The target was a NIPSNAP family protein from Roseibium, possibly a single domain of it. The site combined a helical surface, rich in alanine and punctuated by two arginines, with a neighbouring patch of β-strands. The binder was a 116-residue nanobody, numbered sequentially rather than by an antibody scheme.

Target sequence: MLYDHRTYTCRPGTIKKHLKLYGEHGYDVQRKHLGQPVVYGAVESGNVNSYVHIWVYKDAADRAQRRAALGADPAWQAYLTKSADAAFLVSQVNQLMLPTAFFDPSET

Starting nanobody: QVQLQESGGGLVQAGGSLRLSCVASGRISSTDQFVWFRQAPGKERKFVAAIEYGLTAYAESVKGRFTISRDNAKNTVHLQMNSLKPEDTAVYYCHSLDSDDAPSYWGKGTQVTVSS

The predicted pose of the binder on its target:
Amino acid sequence: MLYDHRTYTCRPGTIKKHLKLYGEHGYDVQRKHLGQPVVYGAVESGNVNSYVHIWVYKDAADRAQRRAALGADPAWQAYLTKSADAAFLVSQVNQLMLPTAFFDPSET
Amino acid sequence: QVQLQESGGGLVQAGGSLRLSCVASGRISSTDQFVWFRQAPGKERKFVAAIEYGLTAYAESVKGRFTISRDNAKNTVHLQMNSLKPEDTAVYYCHSLDSDDAPSYWGKGTQVTVSS
Repeated sequence: MLYDHRTYTCRPGTIKKHLKLYGEHGYDVQRKHLGQPVVYGAVESGNVNSYVHIWVYKDAADRAQRRAALGADPAWQAYLTKSADAAFLVSQVNQLMLPTAFFDPSET
Repeated sequence: QVQLQESGGGLVQAGGSLRLSCVASGRISSTDQFVWFRQAPGKERKFVAAIEYGLTAYAESVKGRFTISRDNAKNTVHLQMNSLKPEDTAVYYCHSLDSDDAPSYWGKGTQVTVSS
């Protein structure tokens, strides 16, 4: 299993508008190709202009294939255009993670 | 906007080698994911290899024979193909995918033909 932990930051005052845009135009098509995210949450304390989403893949080849399919979907391309025009996002950071031997994701 | 141009395809005998190149132009992050896909006649496009930063991945059918690498200074991705087999015959496509909020791009492809 391969996890992709992503932290996105919005301009102050825009995160609710951005998440509304994503929820309406991006979430369904991203989930269609990448599957159900492990976590999708807005930061409640600390940097409250950011949100975290975590995706899971069988391995790096699975991740590459599913991301290529997502990128080719016209609905995703349409969301990307809307997001770029709105310019709410300031930064995107990710970390690829391997599960530890003691963690069983099926028990949560 | 990113444009991808593949080169290095051709005709080669089984057991031979080829080196494919994909040159990216435009604004490219060093963390962008690059993928080689291939499509044989009448078949679906299939994953060959990927590179993202320092992480590489290979299809099982090419492990140990193919090597993907990236030259960030030249915005170029290479696929070194050794011990080629007739079943490696396909059009090879370069694909670039950034993080969310960036479009993905495809090259036009380069033909690889492996004769027995």

All structures and binding outcomes here were computed, not measured. In the starting model, the nanobody's framework residues Phe37 and Phe47 lay against the target helix carrying Ala61, Ala64 and Ala68. Glu52 in CDR2 formed a salt bridge with target Arg63, while CDR3 reached target Tyr8, Gln92 and Trp76.

## Design 1: Q33D, D101Y, P103V

With Q33D in CDR1 and D101Y and P103V in CDR3, the nanobody was predicted to bind far worse than the start. Its Gln33 had hydrogen-bonded to target Arg67, and its Asp101 to target Ser83. The mutant could not be placed reliably, so its contacts offered no explanation.

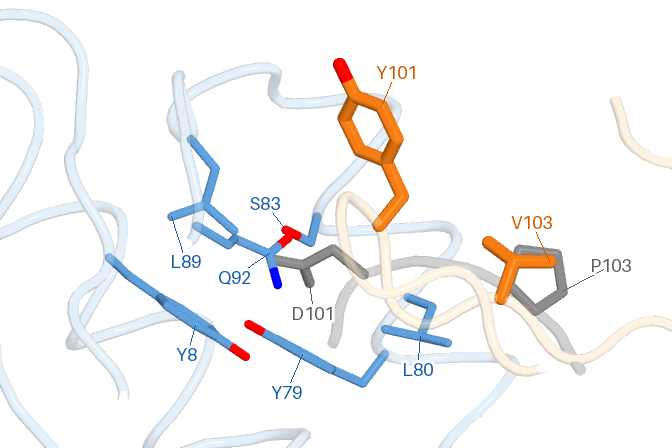
D101Y and P103V near target Leu80 and Ser83, with old side chains gray, new ones orange and target residues blue. Only one of the repeated predictions is pictured each time, with dashes for its possible hydrogen bonds; a bond that most other predictions lack is treated as absent in the text.

## Design 2: P103W

P103W alone left predicted binding about the same. Proline had only grazed target Leu80, whereas tryptophan rested on Thr81. The binder's Asp98 lost a backbone hydrogen bond to target Arg67, perhaps offsetting that gain.

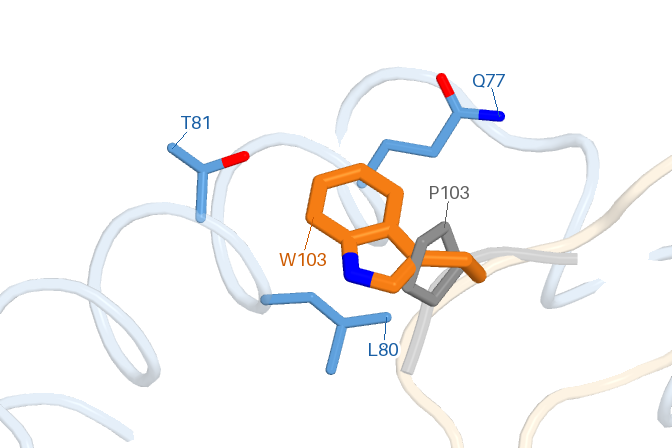
P103W beside target Gln77, Leu80 and Thr81.

## Design 3: A102E

The CDR3 mutation A102E was predicted to make little difference. Like alanine, glutamate merely brushed target Leu80, and its charge found no partner.

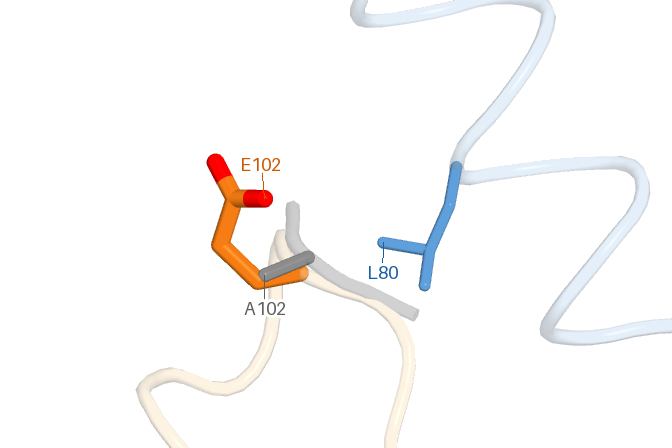
A102E beside target Leu80.

## Design 4: L97I, D98W, S104G

Together in CDR3, L97I, D98W and S104G gave essentially unchanged predicted binding. Isoleucine replaced leucine against target Arg67, but positions 98 and 104 lost their hydrogen bonds to target Arg67 and Gly71. New packing by binder Val35 and Leu55 may have compensated.

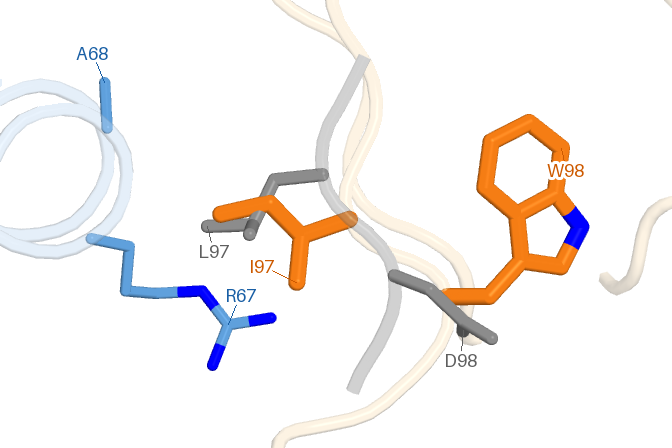
L97I and D98W near target Arg67 and Ala68.

## Design 5: L55M, L97F, S104T

The design carrying L55M, L97F and S104T was expected to bind about as well as the start. Position 55, in CDR2, moved from target Ala60 to Leu96, and the larger Phe97 covered target Ala68 as well as Arg67. Position 104 again let go of target Gly71, suggesting that this contact was dispensable.

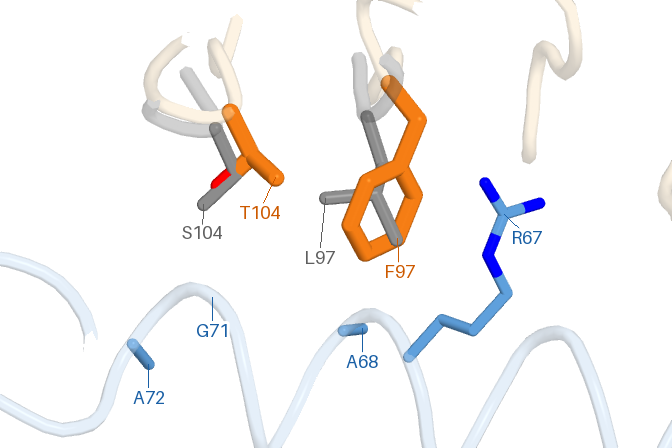
L97F and S104T near target Arg67, Ala68 and Gly71.

## Design 6: S99N, A102E, P103W

Combining S99N, A102E and P103W gave what was expected to be a far stronger binder, and it became the best design so far. The nanobody shifted on the target. Position 99 exchanged a hydrogen bond to target Gln92 for one to Arg6. Glu102 now hydrogen-bonded to target Tyr8 and lay against it and Leu80, while Trp103 covered Gln77 and Leu80.

A102E and P103W had each done little alone. The gain therefore probably came from Asn99 or from the mutations cooperating to reseat the loop.

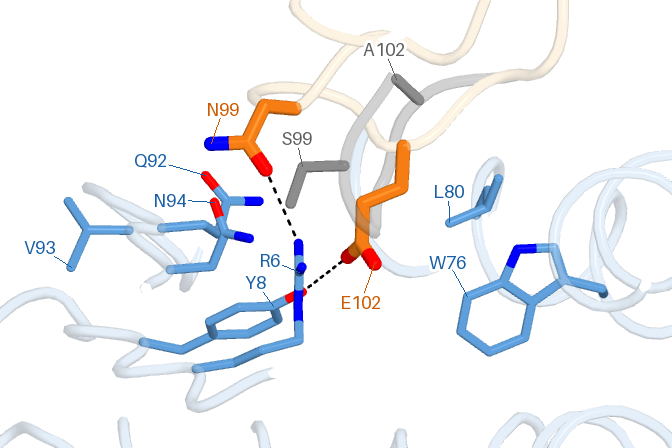
S99N and A102E near target Arg6, Tyr8, Leu80 and Gln92.

## Design 7: L97M, N99Q, D101Y

Adding L97M, N99Q and D101Y to Design 6 was predicted to make it bind worse. Methionine stayed on target Arg67, the longer Gln99 bonded to target Asn94 instead of Arg6, and Tyr101 made a backbone hydrogen bond to target Gln92. Binder Glu102 gained a salt bridge to target Arg6 but left its packing on Tyr8 and Leu80, so the loop may have fitted less snugly.

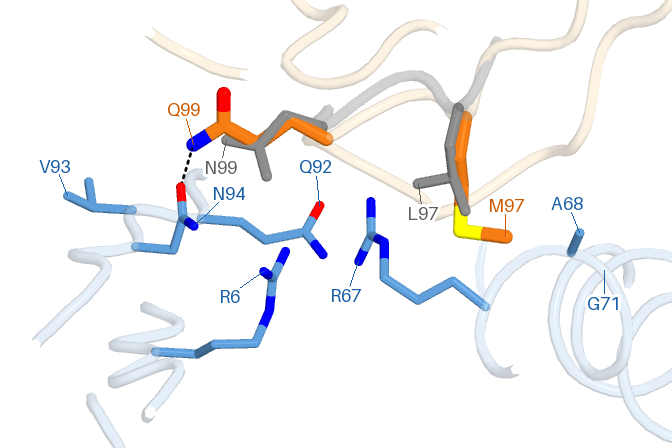
N99Q and L97M near target Arg6, Arg67 and Asn94.

## Design 8: Q33A, D101T, W103G

Q33A, D101T and W103G produced what was expected to be a much weaker binder than Design 6. Alanine could not keep glutamine's hydrogen bond to target Arg67, and glycine gave up the indole ring's packing on target Gln77 and Leu80. Either loss could have mattered. Thr101, like the aspartate before it, hardly met the target.

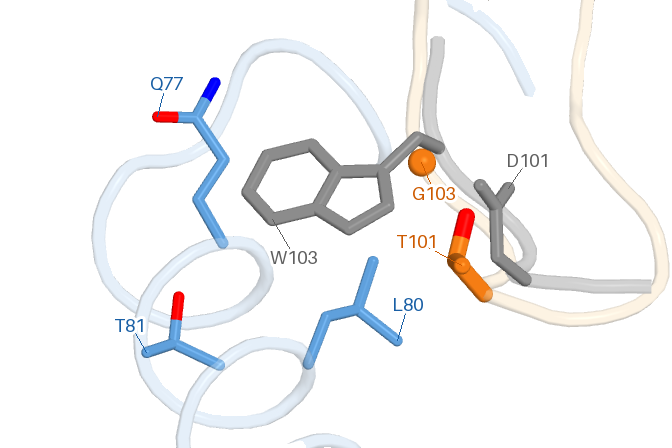
W103G and D101T near target Gln77, Leu80 and Thr81.

## Design 9: L55Y, A57Q, E102W

With L55Y and A57Q in CDR2 and E102W in CDR3, the nanobody was predicted to bind worse than Design 6. Tyr55 left target Leu2 and Ala60 for Leu96, and Gln57 kept target Ala60 but lost Ala61. Trp102 packed widely, including against target Arg6, Leu34, Leu70 and Trp76, and still bonded to Tyr8. This broader contact did not explain the decline.

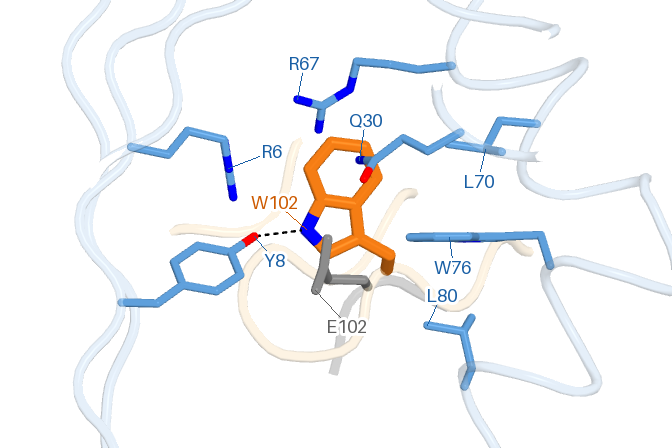
E102W among target Arg6, Tyr8, Leu70, Trp76 and Leu80.

## Design 10: D101T

On its own, D101T was predicted to bind better than Design 6 and was carried forward. Threonine only skimmed target Leu80 and Gln92, but binder Asn99 gained hydrogen bonds to target Arg6 and Arg63 and packed against Asn94. The benefit was probably indirect, through loop shape or the removal of a charge. It also suggested that Q33A, W103G or both had caused the decline in Design 8.

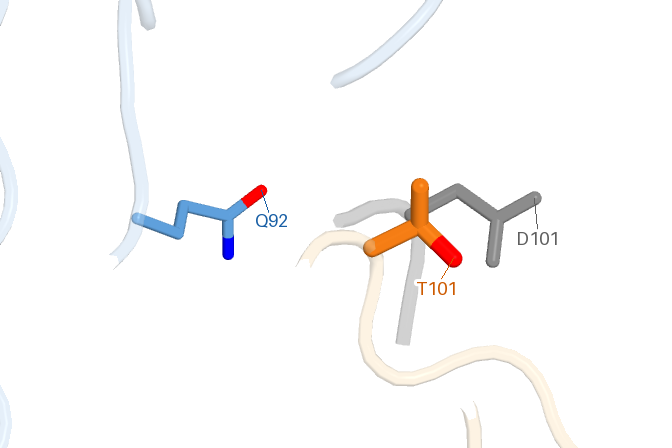
D101T beside target Gln92.

## Design 11: Q33E, E52D, Y53N

The combination of Q33E, E52D and Y53N was expected to be a weaker binder than Design 10. Glu33 added salt bridges to target Arg63 and Arg67, Asp52 kept the one to Arg63, and position 53 remained without a stable partner. However, binder Asn99 lost target Arg63 and binder Glu102 lost Arg67. The new acid may simply have competed for arginines already in use.

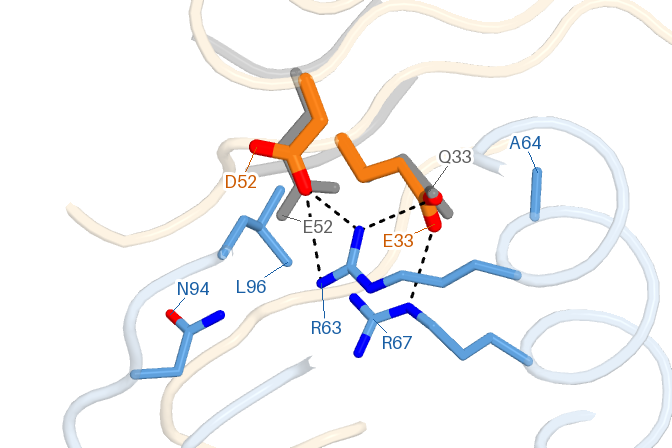
Q33E and E52D near target Arg63, Ala64 and Arg67.

## Design 12: E52D

Alone, E52D was predicted to bind much like Design 10, which remained the best design so far. The shorter acid still paired with target Arg63 and touched Leu96, although CDR3 lost some hydrogen bonding. This pointed toward Q33E or Y53N as the cause of the previous decline.

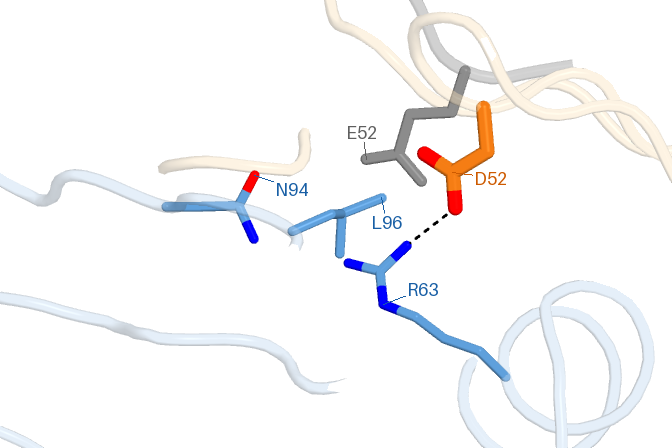
E52D near target Arg63, Asn94 and Leu96.

## Design 13: E52V, L55Y, E102L

Introducing E52V, L55Y and E102L gave a design predicted to bind far worse than Design 10. Valine lost the salt bridge to target Arg63. Leu102 kept contact with target Trp76 but could not bond to Tyr8, Gln92 or Arg67 as glutamate had. Tyr55 retained target Ala60 but not Leu2, and the whole nanobody shifted. Removing both acids from an arginine-rich site was a plausible cause.

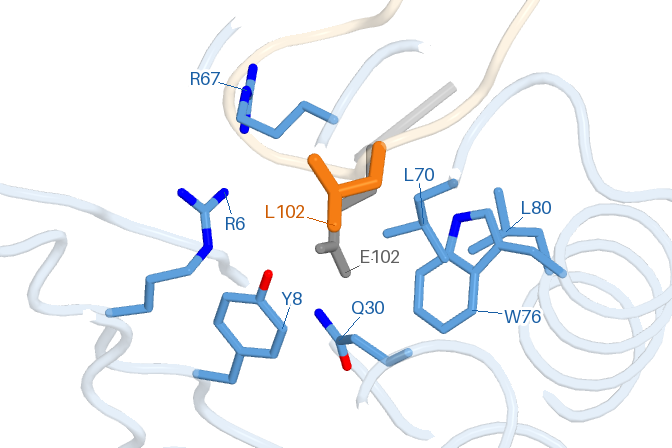
E102L among target Arg6, Tyr8, Arg67 and Trp76.

## Design 14: V35L, Y53S, W103M

V35L, Y53S and W103M were expected to yield a much weaker binder than Design 10. Leucine sat on target Ala64 as valine had, and position 53 still had no lasting contact. Methionine held target Leu80 but lost Gln77, perhaps because a flexible chain covers less than a flat ring. Nearby packing by binder Gln33 and Phe37 also suffered, so the cause could not be isolated.

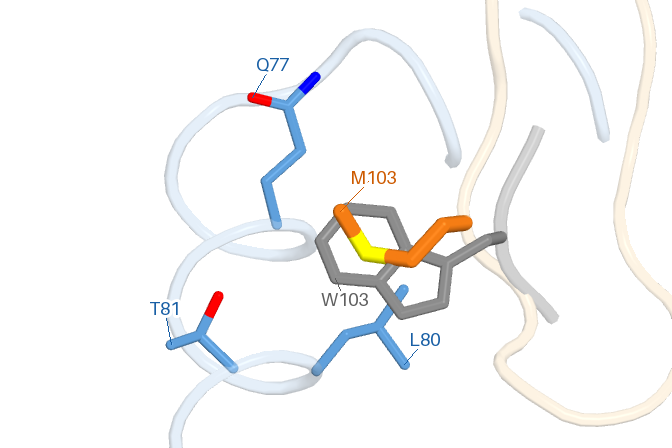
W103M beside target Gln77, Leu80 and Thr81.

## Design 15: L97G, T101W, W103F

The nanobody with L97G, T101W and W103F was predicted to bind far worse than Design 10. Glycine nearly abandoned target Arg67, and the smaller Phe103 reached target Leu80 but not Gln77. Trp101 found target Leu89, which apparently did not make up for these losses or for binder Glu102 loosening from target Tyr8 and Gln92.

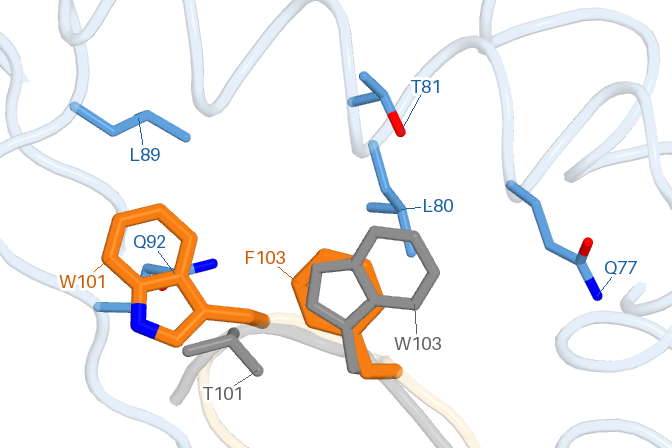
T101W and W103F near target Gln77, Leu80 and Leu89.

## Design 16: V35I, N99G, D100E

Relative to Design 10, the variant with V35I, N99G and D100E was expected to be a weaker binder. Ile35 stayed on target Ala64, and Glu100 gained a backbone hydrogen bond to target Gln92. Glycine, however, lost all of asparagine's links to target Arg6, Arg63 and Asn94, and its flexibility may also have loosened the loop.

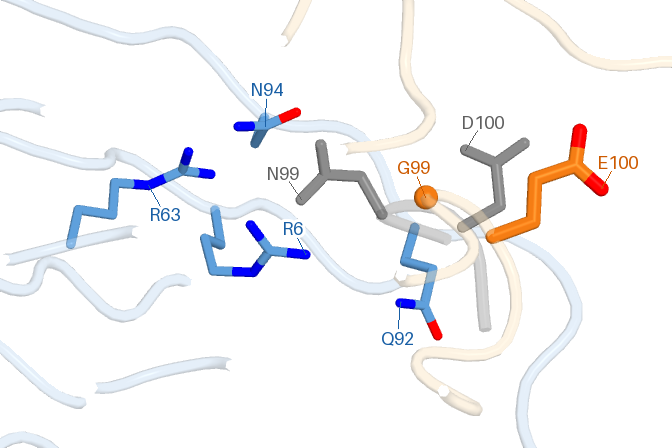
N99G and D100E near target Arg6, Arg63, Gln92 and Asn94.

## Design 17: L55K, N99Y, D100N

With L55K, N99Y and D100N, the design was predicted to bind much worse than Design 10. Lysine lost leucine's nonpolar contacts with target Leu2 and Ala60. Tyr99 engaged the target strand from Gln92 to Asn94 but gave up Arg6 and Arg63, while Asn100 remained marginal. The lost arginine bonds and the added positive charge may both have hurt.

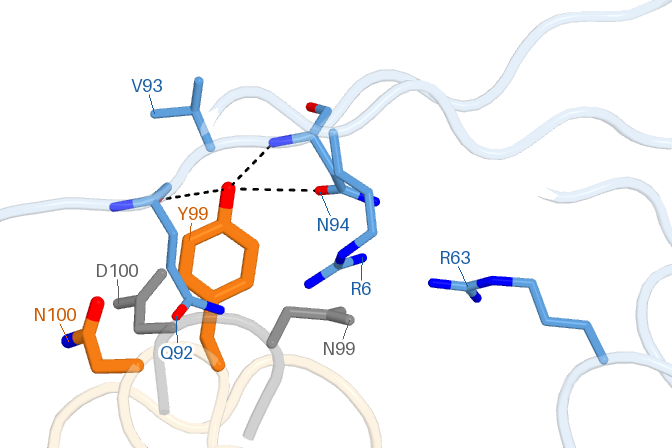
N99Y and D100N near target Arg6, Arg63, Gln92 and Asn94.

## Design 18: Y53L, L97V, D100F

Y53L, L97V and D100F gave what was expected to be a stronger binder than Design 10, and all were kept. Position 53 stayed free of stable contacts, and valine preserved the packing on target Arg67. Whereas Asp100 had scarcely reached target Gln92, phenylalanine lay along Leu89, Val90, Ser91 and Gln92, with a backbone hydrogen bond to Tyr8. Covering that partly nonpolar stretch was the likeliest source of the gain, though D100F was not tested alone.

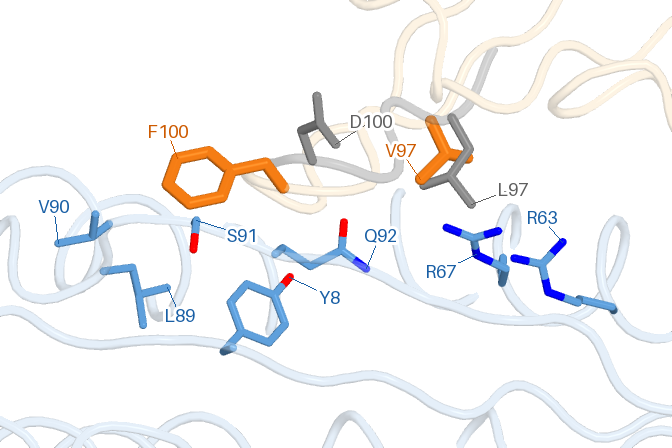
D100F and L97V near target Tyr8, Arg67 and Leu89 to Gln92.

## Design 19: E52D, A57W, E102S

Adding E52D, A57W and E102S to Design 18 was predicted to make it bind worse. This time Asp52 lost the salt bridges that glutamate had made with target Arg63 and Arg67. Trp57 packed on target Ala60 and Leu96, possibly displacing binder Leu55 from the latter. Ser102 still bonded to target Tyr8 but lost Arg6 and Trp76. The shorter side chains probably cost more than the tryptophan added.

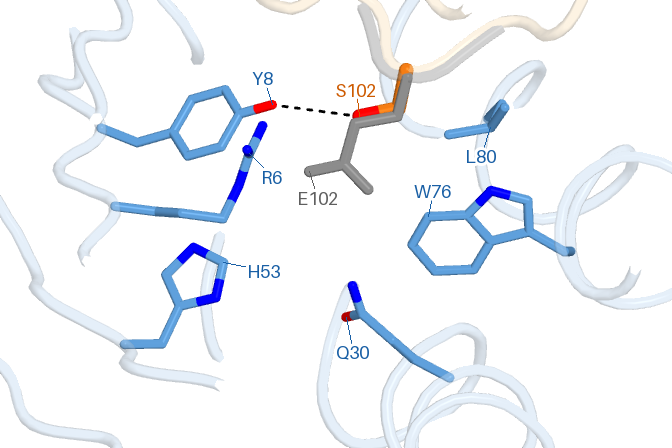
E102S among target Arg6, Tyr8, Trp76 and Leu80.

## What the target wanted

Design 18 was the best overall, with a confidently modelled interface and far better predicted binding than the start. It carried Y53L, L97V, S99N, D100F, D101T, A102E and P103W.

Final nanobody: QVQLQESGGGLVQAGGSLRLSCVASGRISSTDQFVWFRQAPGKERKFVAAIELGLTAYAESVKGRFTISRDNAKNTVHLQMNSLKPEDTAVYYCHSVDNFTEWSYWGKGTQVTVSS

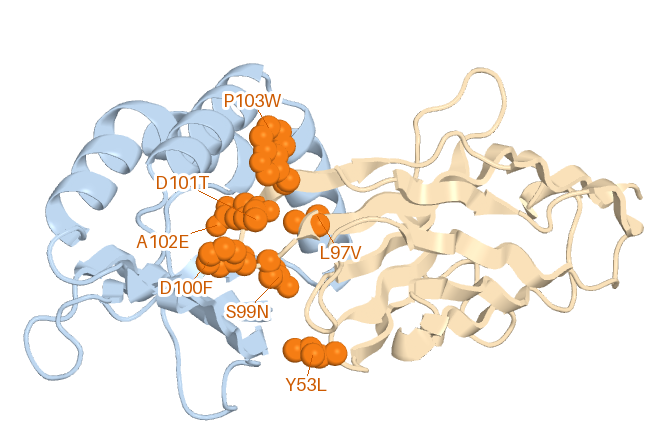
The final complex, with the target pale blue, the binder pale orange and side chains that differ from the start as orange spheres.

The predictions favored a nonpolar platform of binder Val35, Phe37 and Phe47 against the target's alanine-rich helix, with valine or leucine at 97 against target Arg67. They also favored polar partners for the target's arginines: an acid at 52, preferably glutamate, asparagine at 99, and glutamate at 102, which also bonded to target Tyr8. Aromatic rings suited position 100, where phenylalanine covered target Leu89 to Gln92, and position 103, where tryptophan covered target Gln77 and Leu80. Between them, a small neutral threonine suited 101.

The predictions disfavored designs that shrank Trp103, replaced Asn99 or Glu102, removed the acid at 52, swapped Gln33 for an acid, or put a large aromatic at 101. These warnings came from combined mutations and were therefore tentative. Added contacts seemed to help most when the existing hold on the target's arginines and Tyr8 survived.